The binder covered a largely helical surface of a response regulator from a Ktedonobacterales bacterium, where exposed hydrophobic side chains lay among arginines and glutamines, with an acidic tail at one edge.

Target sequence (possibly one domain of the protein): MSNTPTVPLPQSILIIDDDPDLIETLADSLELVGHFRVVRASDGRAGLEAAVAQRPDCVVVDVRMPHLNGMQFVRAMRGDAATAHIPIIMLSALIQDRDVQLGFLSGADAYLRKPVRIHELLAAIQSALRVTQEQRVQALVRLSERED

Starting binder, a 94-residue minibinder: SFDFEKMYRIAVEIFEKFKKIAPGKVKLLSKLIKVLKKKLGKDEILLFQTLHVFIDEAYNVAEKVEKESKGKYEKEIKEIKELIDELQVELFGN

Co-folded model of the target and the binder:
Amino acid sequence: MSNTPTVPLPQSILIIDDDPDLIETLADSLELVGHFRVVRASDGRAGLEAAVAQRPDCVVVDVRMPHLNGMQFVRAMRGDAATAHIPIIMLSALIQDRDVQLGFLSGADAYLRKPVRIHELLAAIQSALRVTQEQRVQALVRLSERED
Amino acid sequence: SFDFEKMYRIAVEIFEKFKKIAPGKVKLLSKLIKVLKKKLGKDEILLFQTLHVFIDEAYNVAEKVEKESKGKYEKEIKEIKELIDELQVELFGN
């Protein structure tokens, strides 16, 4: 039995990338199609400041950024109790298995390849916002049942 | 490098302490412990991801028990939260 939904406050997404054209394109799409409020940061340090100040519902962060890269950003987020729970999606042109492994070992929830298709980004964000703890646990149990 | 064996021991201690005060709330933690035990020494990514979810769930259980017990287990919950904090530091370095 479905209920008529109430109109929720917009969920907020923090996008961190040093490419201003990409940020604007992604933010416009997330606002228009996803109905999100988007916070923008142009580097990892600004991203950390924004995450603490704005407490977004999800973060989308570029792997390659000057000074504080995306992996360092993710680790810093996980080490701070105020932000440790926030889902993080990494975007990268780097598609080698080692780079993906390092992303997950820093604490990222998902890893998407650039150029990013907006429907893939929206699906990843919506999945991250909706996943239940039971679903997270069942996914890990299923992965553990695969033979080495 | 990660000391997953130490983290597993901490996770088991957290689970056992919760089992004593809230046995009906440890189902997900129990499944996660089983994953950790099965994969120790084998799959670092899966171990890391499992410990991350374990920490999140352990804080959730601590909050539920604290709210529902109305102070009955305040000392036990404080001890458990200290262990969860230790596990978080071991996994994420902060």

All structures and binding outcomes here were computed, and none was measured. Initially, the binder's second helix lay along the target's last helix, its third reached from Gln101 to Arg136 of the target, and its fourth met the target's Arg78. Each variant was made from, and compared with, the baseline, meaning the best design up to that point.

The first variant, with isoleucine in place of Asp56 in the binder's third helix, scored about level with the baseline. The aspartate had formed a salt bridge with the target's Arg136, whereas isoleucine only grazed Ala84, His85 and Gln133. The bridge was apparently dispensable, but nothing was gained and the aspartate stayed.

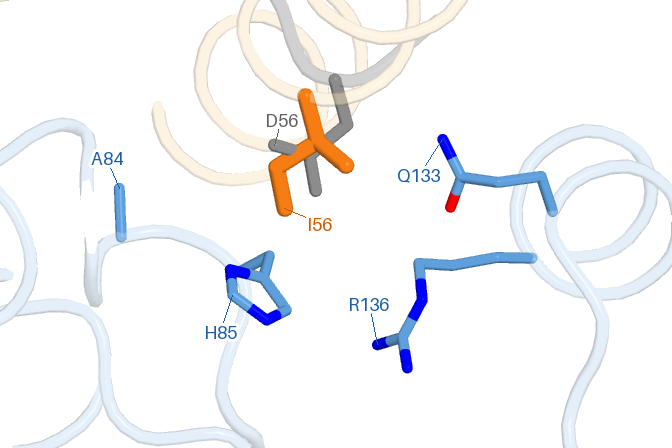
Isoleucine in place of Asp56 near the target's Ala84, His85, Gln133 and Arg136, with the old side chain gray, the new one orange and target residues blue. Here and below, any dashes link polar atoms that lie close in one sampled model; the description keeps to bonds found in a majority of the models.

Aspartate in place of His52, one turn earlier, was strongly disfavored by the calculation. Histidine had rested against the target's Arg78. An acid might seem a natural partner for arginine, but this variant could not be placed reliably on the target, so any explanation is tentative. Losing the ring and bringing negative charge near the target's Asp109 may both have hurt.

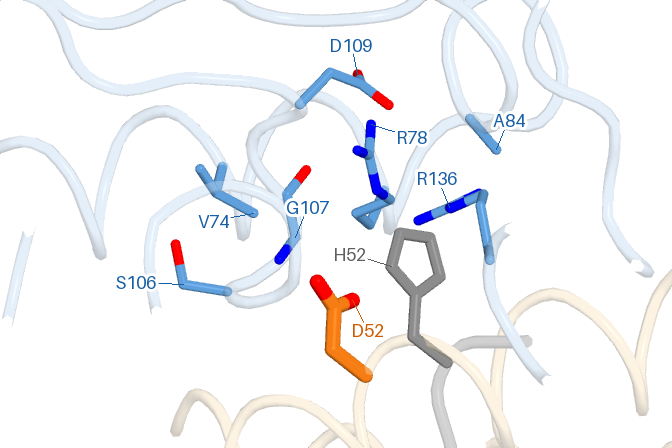
Aspartate in place of His52, with target residues including Arg78, Asp109 and Arg136.

A variant with lysine in place of both Gln49 and Asp56, in the third helix, scored below the baseline. Gln49 had brushed the target's Phe104 and Leu140, and its replacement brushed only Leu140. Lys56 leaned on the target's His85 but put a positive charge beside Arg136, the former salt-bridge partner. Repulsion was plausible, though either mutation could have contributed, and a new hydrogen bond from the binder's His52 to Arg78 did not compensate.

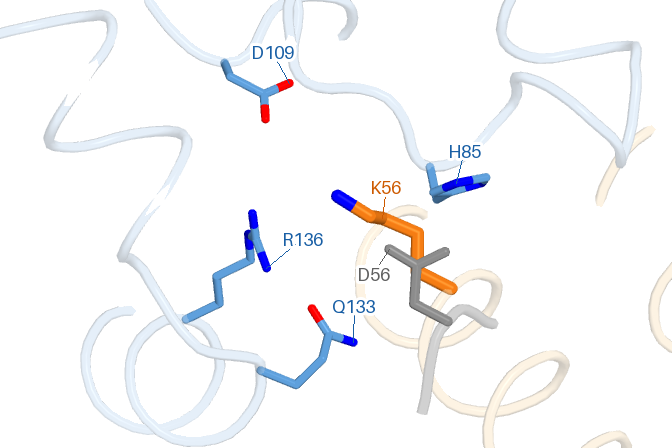
Lysine in place of Asp56, with the target's His85, Asp109, Gln133 and Arg136.

Tryptophan in place of Val53, midway along the third helix, was predicted to impair binding severely. Both side chains lay against the target's Arg136 and Leu140, so the contacts alone did not explain the loss. The large indole may have fitted poorly in a space suited to valine.

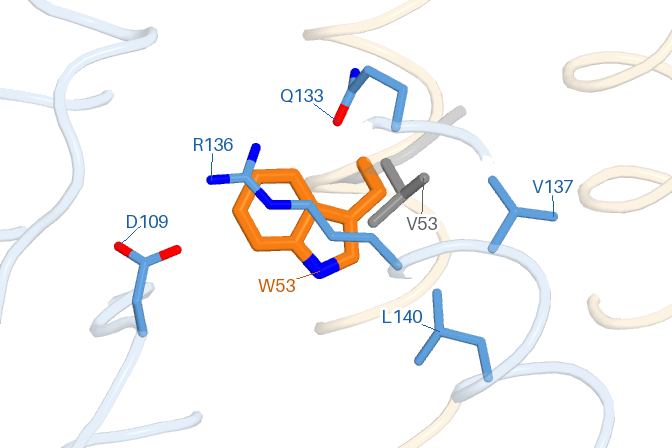
Tryptophan in place of Val53, with target residues including Arg136, Val137 and Leu140.

With valine in place of Phe48, early in the third helix, the design was superior by the score. Phenylalanine had covered the target's Leu105, Ser106 and Gly107, while valine kept only Leu105. The binder's Phe92 now reached Gly107 and its Asp56 hydrogen-bonded to Gln133, although its Lys39 lost a salt bridge with the target's Asp148. The smaller side chain probably let neighboring residues settle closer. This variant became the baseline.

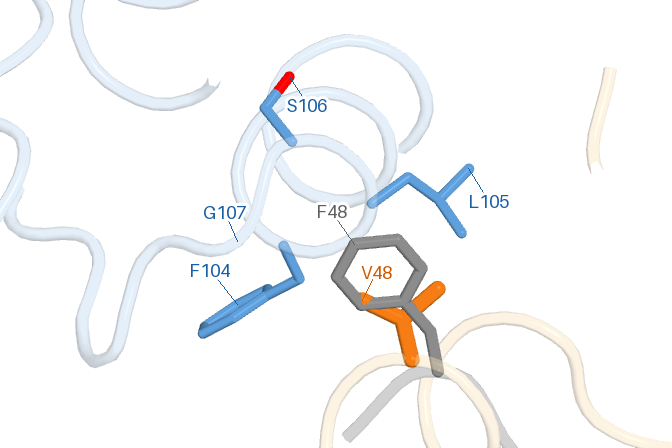
Valine in place of Phe48, with the target's Phe104, Leu105, Ser106 and Gly107.

Glutamate in place of Lys37, together with asparagine in place of Asp43, was favored by the calculation. Position 37, in the second helix, had no lasting target contact before or after. In the following loop, Asp43 had also lacked one, but asparagine hydrogen-bonded to the target's Asp148, and the binder's Lys39 regained its salt bridge there. A neutral donor should suit an acidic tail better than another acid, though the mutations were not tested separately. Both were carried forward.

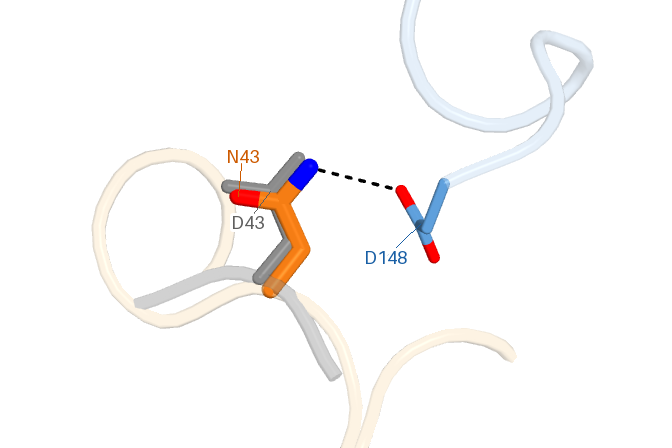
Asparagine in place of Asp43, with the target's Asp148.

Glycine in place of Leu46, in the third helix, scored far below the baseline. Leucine had nestled against the target's Leu143 and Ser144; glycine held neither. The binder's Lys39 also lost its hold on Ser144 and the Arg146 backbone, and new polar contacts with the target's Glu147 did not make up for it. Glycine likely left a cavity and may have loosened the helix.

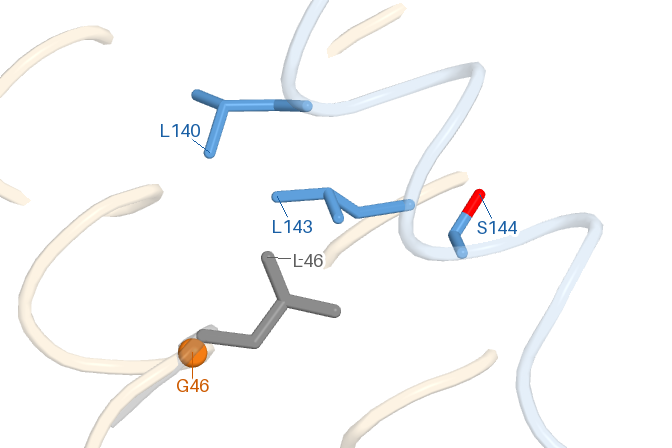
Glycine in place of Leu46, with the target's Leu140, Leu143 and Ser144.

The next variant combined tyrosine in place of Phe2 with tryptophan in place of Val53, and was inferior by the score. Near the binder's N-terminus, tyrosine turned glancing contacts into hydrogen bonds with the target's Arg75 and the Leu105 backbone. Tryptophan again met Arg136 and Leu140, while the binder's Asp56 lost its bridge to Arg136. Given its earlier result, tryptophan was the likelier culprit; the tyrosine's own effect remained unknown.

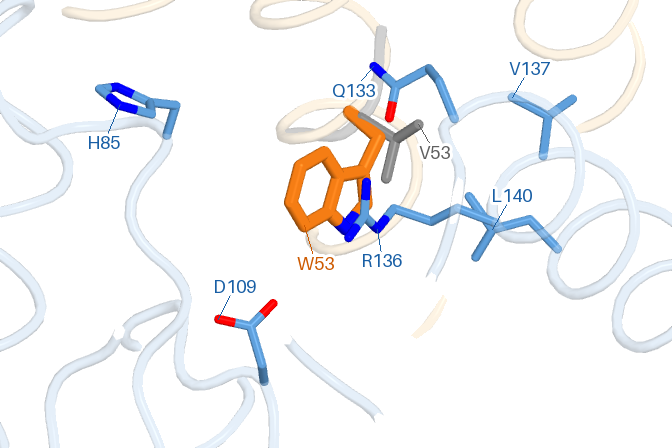
Tryptophan in place of Val53, with target residues including His85, Arg136 and Leu140.

Lysine in place of Gln49, this time alone, was predicted to impair binding. Glutamine had lightly touched the target's Phe104, Leu140 and Leu143, whereas lysine pressed against Phe104 only. Holding a charge in these hydrophobic surroundings was probably costly, which could also account for some of the loss with the two lysines.

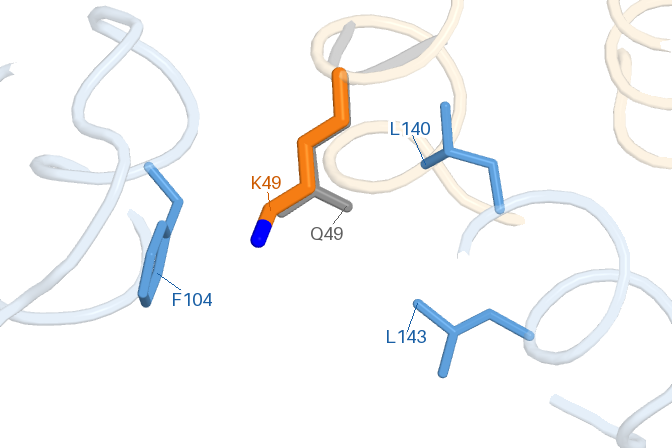
Lysine in place of Gln49, with the target's Phe104, Leu140 and Leu143.

Arginine in place of Asn43, paired with aspartate in place of Phe92, was heavily disfavored by the calculation. Arginine gave up the hydrogen bond to the target's Asp148 and merely skimmed Leu143. In the fourth helix, Phe92 had lain against the target's Arg78 and Gly107, with its backbone hydrogen-bonded to Arg75; aspartate kept none of this. Both sites lost contacts, so the blame could not be apportioned.

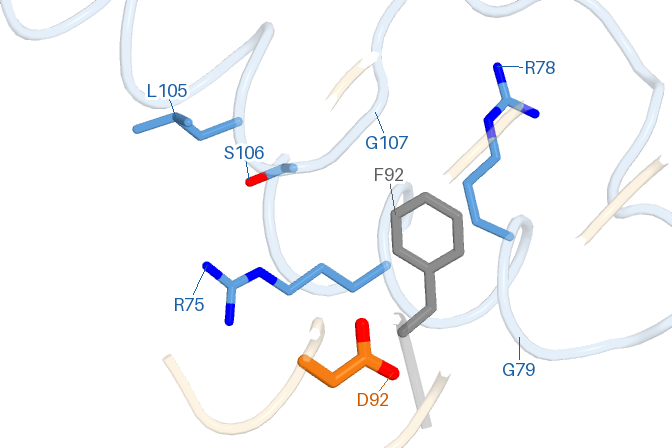
Aspartate in place of Phe92, with target residues including Arg75, Arg78 and Gly107.

Isoleucine in place of Phe92 was far inferior by the score. It touched the target's Arg75 and Arg78 but lacked the backbone hydrogen bond and no longer reached Gly107, which the binder's His52 now met. Hydrophobicity alone seemed insufficient here: a flat aromatic ring can lie along an arginine in a way that a branched side chain cannot.

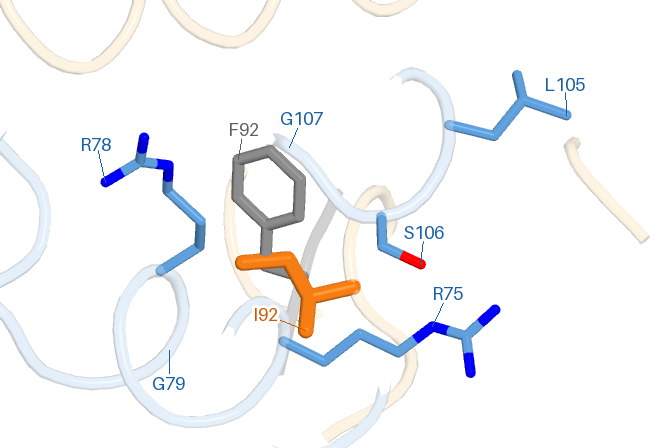
Isoleucine in place of Phe92, with target residues including Arg75, Arg78 and Gly107.

A variant with tyrosine in place of Ile45 and tryptophan in place of Asn60 scored far below the baseline. Toward opposite ends of the third helix, isoleucine had sat against the target's Gln101 and Leu105, and asparagine had just reached Gln133. Neither aromatic residue kept a stable contact, and the binder's Asp56 and Glu57 lost their hydrogen bonds to Gln133. Added bulk at either site may have displaced the helix.

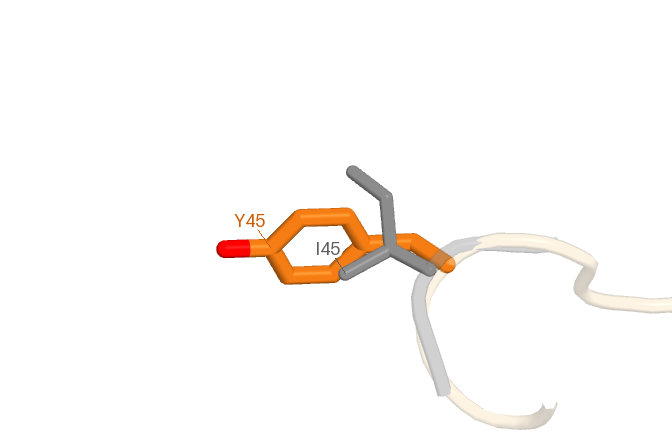
Tyrosine in place of Ile45, with the old binder laid onto the new pose and no target residue near enough to draw.

Phenylalanine in place of Leu46 was predicted to impair binding greatly. The ring kept the target's Leu143 and Ser144 and added Leu140, but hydrogen bonds from the binder's Asn43 to Asp148 and from its Asp56 to Gln133 disappeared. Taken with the glycine result, this suggested a site fitted to leucine's size and shape.

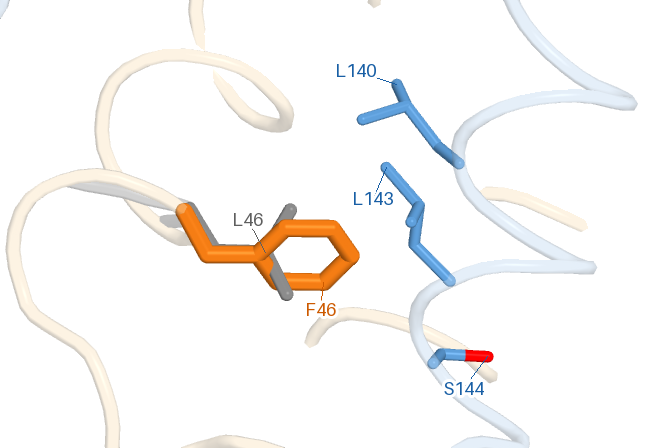
Phenylalanine in place of Leu46, with the target's Leu140, Leu143 and Ser144.

Aspartate in place of Lys42, in the loop before the third helix, left the score essentially unchanged. Lysine had only fringed the target's Asp148, and aspartate made no persistent contact. This position was probably too peripheral for charge to matter much, and the lysine was retained.

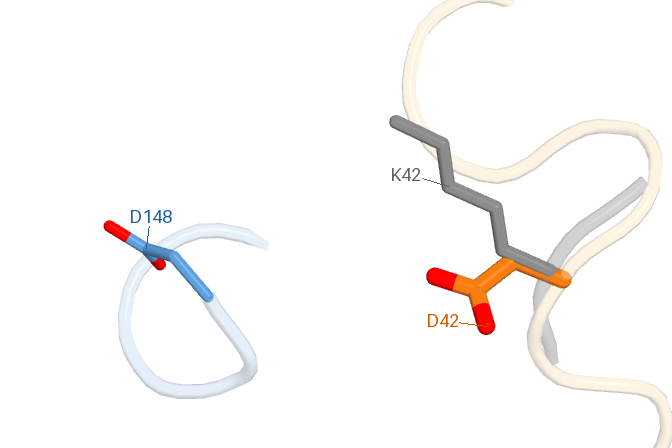
Aspartate in place of Lys42, with the target's Asp148.

Arginine in place of Tyr59, late in the third helix, was predicted to improve binding. Tyrosine had no regular target contact, and arginine only just reached the target's Ala81, while the distant binder residue Ile45 gained contact with Phe104. These small changes did not clearly explain the gain. The mutation was kept.

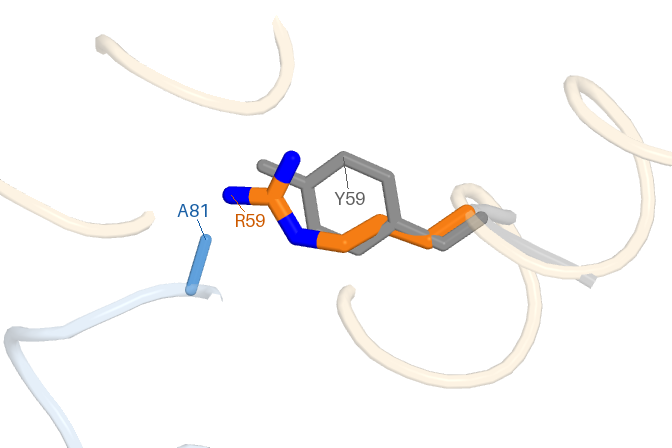
Arginine in place of Tyr59, with the target's Ala81.

That variant was the best overall, carrying glutamate in place of Lys37, asparagine in place of Asp43, valine in place of Phe48 and arginine in place of Tyr59. It scored far above the starting design, and its interface was predicted with confidence.

Final binder: SFDFEKMYRIAVEIFEKFKKIAPGKVKLLSKLIKVLEKKLGKNEILLVQTLHVFIDEARNVAEKVEKESKGKYEKEIKEIKELIDELQVELFGN

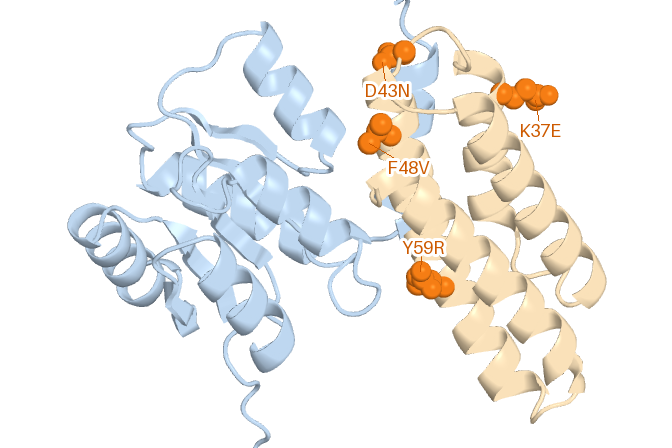
The whole final complex, with the target pale blue, the binder pale orange and the side chains that differ from the start shown as orange spheres.

Overall, the predictions favored close fit over bulk. The third helix did best with leucine at 46 against the target's Leu143 and Ser144, valine at 48 against Leu105, valine at 53 against Arg136 and Leu140, and neutral glutamine at 49. Around the target's Arg78, the calculation preferred histidine at 52 and phenylalanine at 92. It also favored arginine at 59 and, as part of a pair, asparagine at 43 facing the target's Asp148. The binder's Leu28, Leu32, Val35 and Lys39 lined the target's last helix and tail but were never varied, while positions 42 and 56 each tolerated a very different residue.

The predictions argued against glycine at 46, aromatic residues at 46, 48 and 53, lysine at 49, aspartate at 52, and giving up the ring at 92. Enlarging 45 and 60 together was also disfavored, and a positive charge at 56, beside the target's Arg136, remained suspect.